Much of this site on a thioredoxin domain-containing protein from Alteromonadales is loop, with hydrophobic side chains lying among acidic ones and exposed backbone groups. A binder has to cover the greasy parts while compensating the polar groups for any water it displaces.

The target sequence was: MSNTSLKPADIMPSLVVSDVDEKKVDLVDRISDSPWKMIVVYRGQHCPKCTAQLNELAKVHKDFKEAGVEVVAVSGDSHEQLNKHLEKIDINFPIYYGLTIEQMTDLGLHISEPRSGAETDHPFAEPGIYVLNEKNQLQMVDISNSPFVRPDLEQLLGGIKFSRENDYPIRGTFIK

The starting design, a helical minibinder of 63 residues, was: GPSPAERVRQRLDFYRDESEETDDLAELRRIAYYVRVILRKAPDSAQGKAVLAAVEAKIARLQ

Predicted complex (target, then binder):
Amino acid sequence: MSNTSLKPADIMPSLVVSDVDEKKVDLVDRISDSPWKMIVVYRGQHCPKCTAQLNELAKVHKDFKEAGVEVVAVSGDSHEQLNKHLEKIDINFPIYYGLTIEQMTDLGLHISEPRSGAETDHPFAEPGIYVLNEKNQLQMVDISNSPFVRPDLEQLLGGIKFSRENDYPIRGTFIK
Amino acid sequence: GPSPAERVRQRLDFYRDESEETDDLAELRRIAYYVRVILRKAPDSAQGKAVLAAVEAKIARLQ
């Protein structure tokens, strides 16, 4: 049972993390004129599936931008770990580090301890994708407990295009 | 698959193309950062030096 405080249609909470220049940035703020934003939370540099996903995301990033979606990625890695990871990924979107355990919890992410010191040196978020509309409401969300469970990026892009073109309502808001 | 030198060349081609498709200063500064990461591992790359110089010149013209 996951601890989910963030629900569809909620206003995305402030999410202050660090950029490659070690400057603090709130990820809910736009850095372009794109009306929507997609925040990709990944496990960290130790995860080969995350590396593959980031490289795949770069290949379709232009299509997301054309659909009106600004893309960023973030992990709980350190600055040093992010710079090491950048040796292995060819991305064209901003990437951030320093996501805290408290932030992961507030986002409803699943959090893993490393299996050994050789894997990594900190607890880390399992995958999550957060798509924010122009009002900073959570329009779409995918939260996984496994590096092997991830949305197909082209299918996600198609859904975002459809949703923006048709004012598709935010789903998953039923109150029990 | 591509040799190490071919991989570096492909990565640098990617960033050169990206830099030519944008006039956004923030995007250009990020590209420069990523090219510098490549140059740390391939410091003698003439292509890498040329791409970085071109991106930095573009930043200077736009700011």

All structures and binding outcomes here were computed, and none came from experiment.

At the start, the binder's first helix laid R11, F14, Y15 and E18 along the target stretch from L86 to N92. Its second helix contributed E27, R30, Y33, Y34, V37 and K41, spanning the surface between target K65 and E87.

The first design combined F14->A with V37->L and was predicted to be very harmful relative to the start. Binder F14 had rested on target D90, I91 and N92, and binder V37 on target L86 and E87. The variant could not be placed reliably, so either the lost ring or the bulkier leucine might have been responsible.

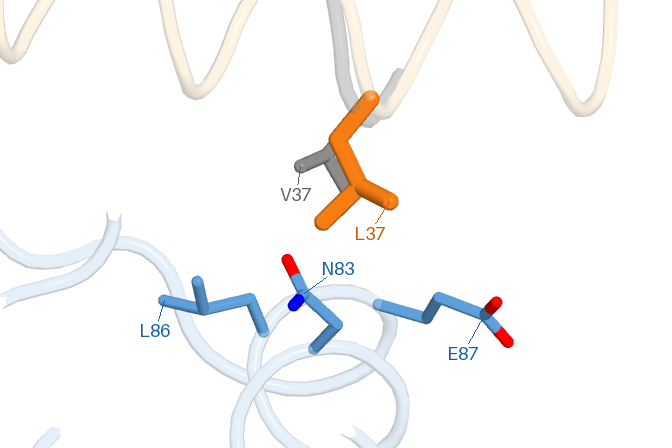
V37->L overlaid on the earlier pose, with the old side chain gray, the new one orange, and target N83, L86 and E87 blue. In every panel, a dashed line is a polar contact in that particular model; the text follows the consensus of the predictions, so the two can differ.

Pairing E21->M with R40->E was also predicted to do great harm. Binder E21 had only grazed target K62, as binder R40 had target N83, yet no dependable complex emerged. Such faint contacts did not explain the result.

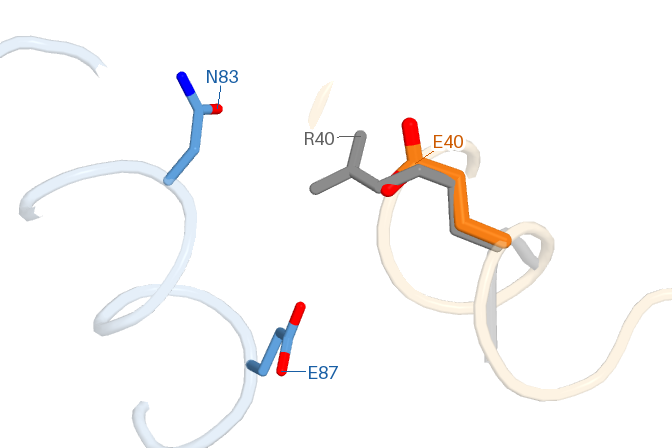
R40->E laid onto the earlier pose, beside target N83 and E87.

On its own, Y33->F was predicted to be strongly harmful. The binder's tyrosine had lain against target V20 and L86 and hydrogen-bonded to N83, whereas the variant had no trustworthy placement. Phenylalanine lacks only the hydroxyl, suggesting that a polar group mattered here.

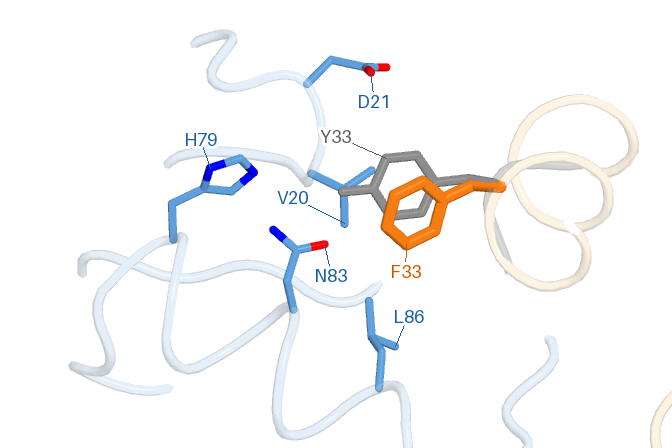
Y33->F on the earlier pose, among target V20, D21, H79, N83 and L86.

The next design joined E18->Y to Y33->F, and the prediction was again very harmful compared with the start. Binder E18 had hydrogen-bonded to target N92. Tyrosine there did not restore a credible complex, and its own effect could not be separated from that of the missing hydroxyl at binder position 33.

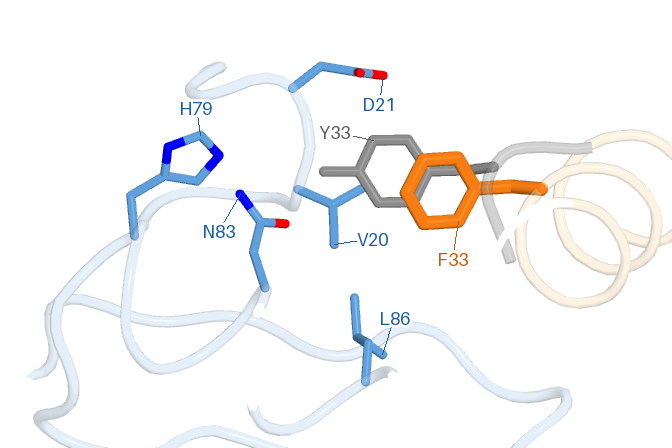
Y33->F in the double substitution, with target V20, D21, H79, N83 and L86.

Y33->Q was predicted to be helpful, and this became the best design so far. Glutamine gave up target N83 and L86, stayed against V20, and hydrogen-bonded to D19 and D21. Its flexible amide probably suited this acidic loop better than a rigid ring. Elsewhere, binder R7 and R30 gained hydrogen bonds to the target backbone at E87 and N92, respectively, while binder R11 lost its bond to target E87 and its salt bridge with D90.

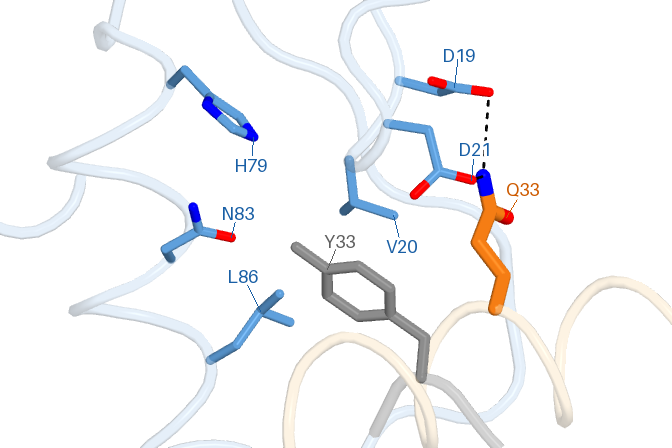
Y33->Q with target D19, V20, D21, H79, N83 and L86.

With Q33 carried forward, R11->I was predicted to be highly harmful. Binder R11 had still touched target E87 and hydrogen-bonded to the backbone of L86. Isoleucine is shorter and its side chain cannot donate such a bond, which may be why the binder's position became uncertain.

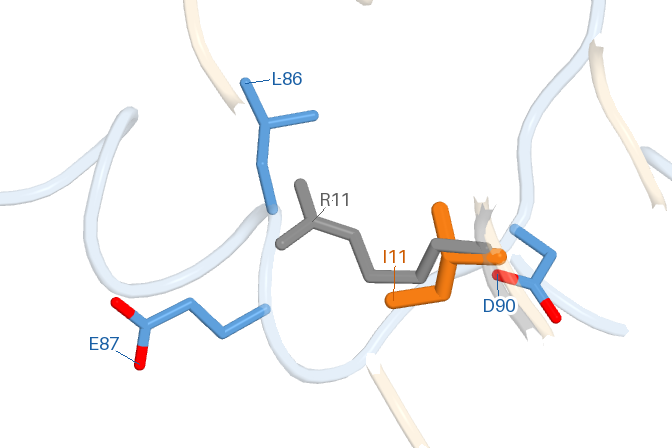
R11->I superimposed on the earlier pose, near target L86, E87 and D90.

For F14->N, the predicted harm was large. The binder's ring had covered target D90, I91 and N92, but asparagine reached only D90, with a hydrogen bond. Binder R7 also lost its links to target E87 and D90. The new polar contact apparently could not replace broad aromatic coverage.

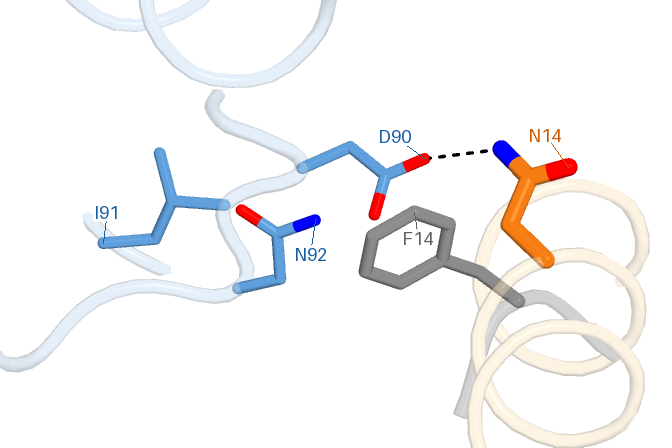
F14->N beside target D90, I91 and N92.

Together, F14->V and R30->Y were predicted to be very harmful. Binder V14 made no lasting contact with the target. Binder Y30 still lay on target F93 and P94 but lacked arginine's bond to the N92 backbone. Binder R7 and E18 lost polar contacts too, which new salt bridges elsewhere seemingly did not offset. Neither substitution could be blamed alone.

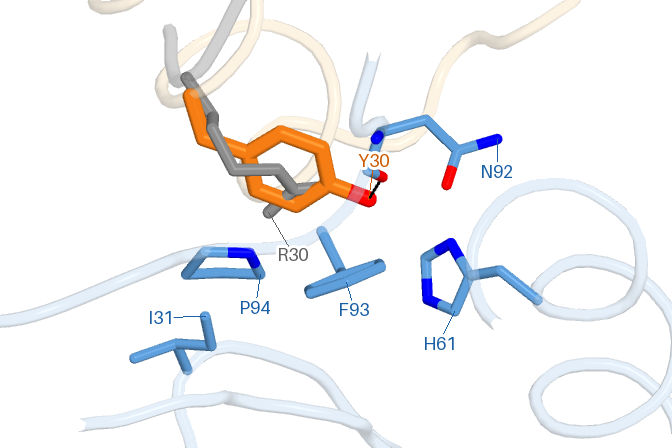
R30->Y with target I31, H61, N92, F93 and P94.

A design carrying R7->V and E27->D came out as severely harmful in the prediction. Valine lost binder R7's hydrogen bond to the target E87 backbone and its salt bridge with D90, while binder D27 preserved the salt bridge to target K65. That pointed toward the missing arginine without isolating it.

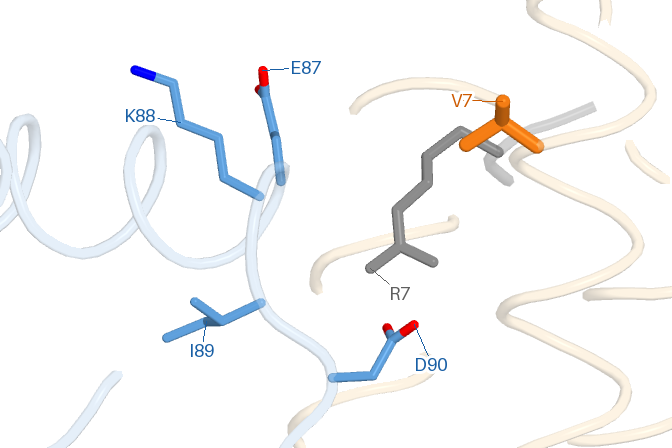
R7->V near target E87, K88, I89 and D90.

The substitution K41->H was predicted to be helpful and joined Q33 in the best design so far. Binder K41 had formed a salt bridge with target E87, whereas histidine merely brushed N83. These contacts did not account for the gain, but they showed that a modelled salt bridge can be dispensable.

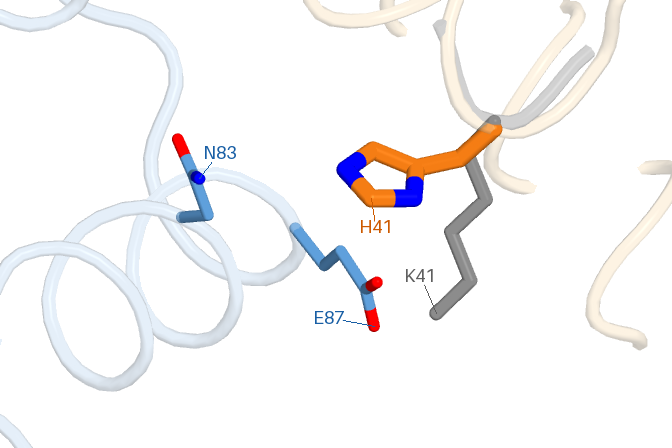
K41->H beside target N83 and E87.

On that new background, E27->Q plus Y34->W was predicted to be very harmful. Binder E27 had paired with target K65, and binder Y34 had nestled against target I91 and I95 while hydrogen-bonding to the backbone of F93 and I95. No reliable complex remained, perhaps because of the lost charge, the larger ring, or both.

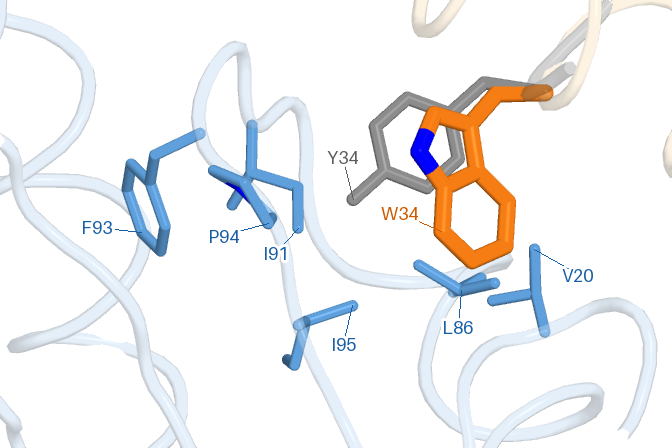
Y34->W on the earlier pose, among target V20, L86, I91, F93, P94 and I95.

Combining Y15->I and Q33->K likewise brought severe predicted harm, leaving the binding arrangement unresolved. Binder Y15 had hydrogen-bonded to the backbone of target I91, which an isoleucine side chain cannot do. Lysine might seem a match for target D19 and D21, but charge need not reproduce the geometry of binder Q33's hydrogen bonds. Either change could have been costly.

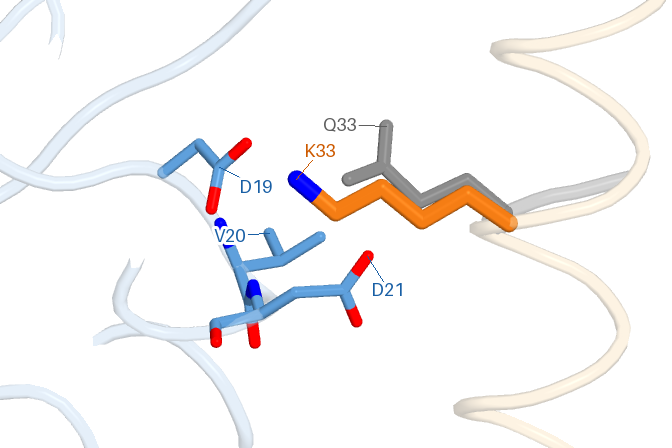
Q33->K overlaid on the earlier pose, near target D19, V20 and D21.

Y34->S, made alone, was predicted to be strongly harmful, and the binder could not be positioned with any certainty. Serine kept a hydroxyl but was probably too short to reach the target backbone at F93 and I95 or to fill the space beside I91.

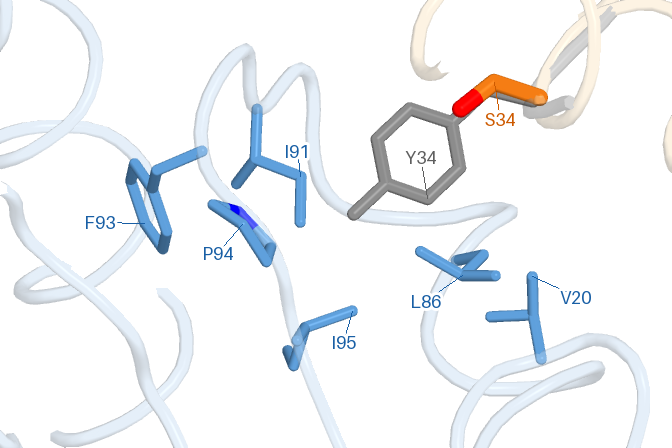
Y34->S laid onto the earlier pose, with target V20, L86, I91, F93, P94 and I95.

At the same position, Y34->H was also predicted to be very harmful. Histidine offered both a ring and hydrogen-bonding atoms, yet gave no convincing complex. This part of the target seemed to need tyrosine's particular reach, with a hydroxyl held at the far end of a hydrophobic ring.

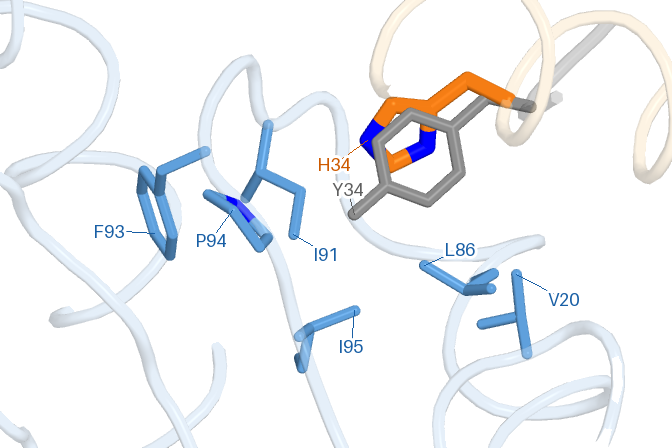
Y34->H among target V20, L86, I91, F93, P94 and I95.

R40->E, now tried singly, was predicted to be highly harmful. In the best design so far, binder R40 formed a salt bridge with target D21. Glutamate would put like charges together, a plausible reason why the variant found no settled placement.

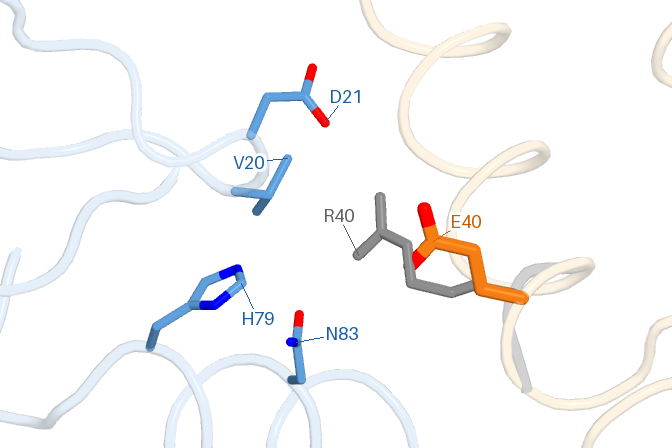
R40->E on the earlier pose, near target V20, D21, H79 and N83.

The prediction for V37->I was very harmful as well. Binder V37 had touched target V20, and isoleucine kept that contact while adding L86. The contacts alone did not explain the loss, though the extra methyl group may have crowded the interface.

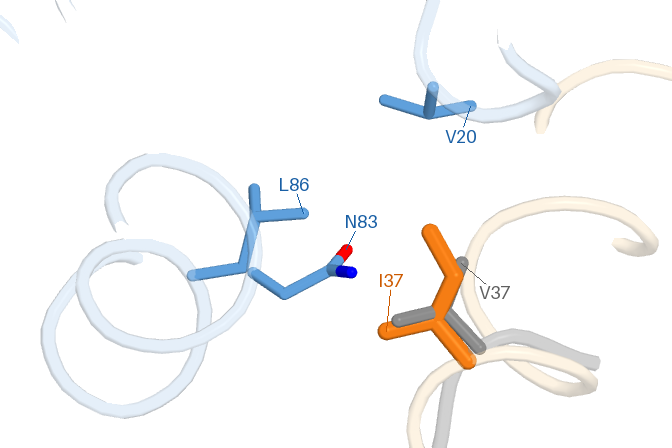
V37->I beside target V20, N83 and L86.

Making E27->D and R30->V together was predicted to be helpful, and both were kept. Binder D27 retained the salt bridge to target K65 and also lay against it. Binder V30 still covered target F93 and P94, without arginine's bond to the N92 backbone. Binder A26 newly met target S32, and binder Y34 settled against target F93. Shorter side chains may have let the helix sit closer, although neither substitution could take sole credit.

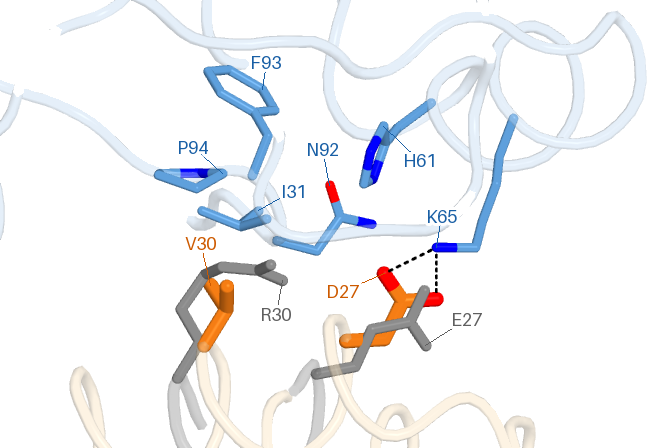
R30->V and E27->D with target I31, H61, K65, N92, F93 and P94.

Against this design, R7->Y was predicted to be strongly harmful. Tyrosine preserved the hydrogen bond to the target E87 backbone but lost the salt bridge with D90, and binder F14 slipped off target I91. As with the earlier valine variant, losing the positive charge was a likely cause.

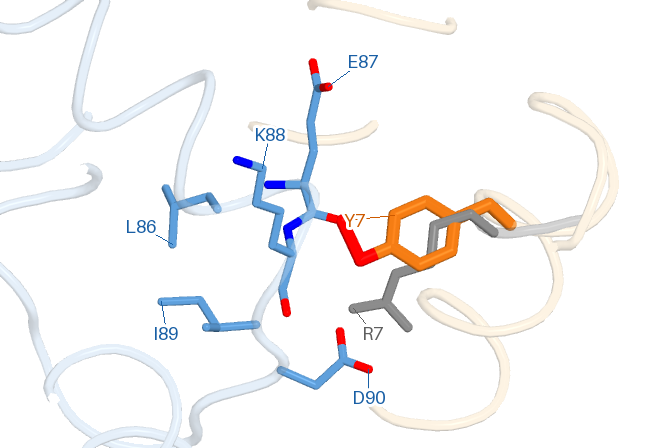
R7->Y near target L86, E87, K88, I89 and D90.

The best design overall carried E27->D, R30->V, Y33->Q and K41->H. It was predicted to be far better than the start, with a confidently modelled interface.

Its sequence was: GPSPAERVRQRLDFYRDESEETDDLADLRVIAQYVRVILRHAPDSAQGKAVLAAVEAKIARLQ

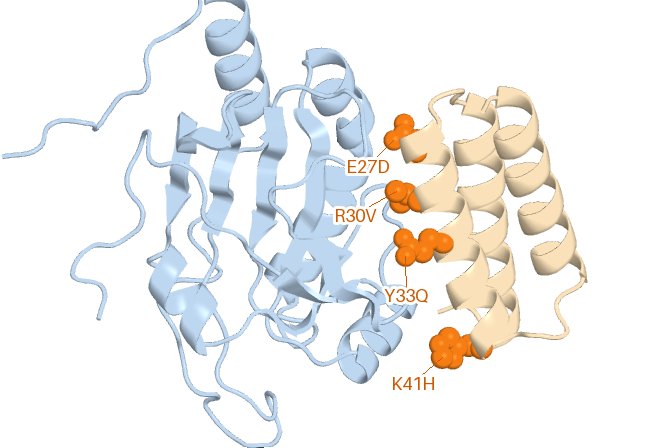
The final complex, with the target pale blue, the binder pale orange, and side chains that differ from the start as orange spheres.

On the binder's first helix, the predictions favored arginine at position 7 to pair with target D90, and phenylalanine at 14 to cover target D90 and I91. Binder Y15 and E18 supplied hydrogen bonds nearby, though neither was varied alone. Replacing binder R11 with isoleucine was disfavored, even though R11 was not among the final contacts.

On the second helix, they favored tyrosine at 34 to combine hydrophobic contact with backbone hydrogen bonds, and glutamine at 33 and arginine at 40 facing the target's acidic D19 to D21 loop. They also preferred valine at binder position 37, histidine at 41 and, as a pair, aspartate at 27 and valine at 30. The changes to avoid, by these predictions, were removing the binder's charge at 7, shrinking 14, placing a purely nonpolar ring at 33, replacing the tyrosine at 34, enlarging 37 and putting an acid at 40.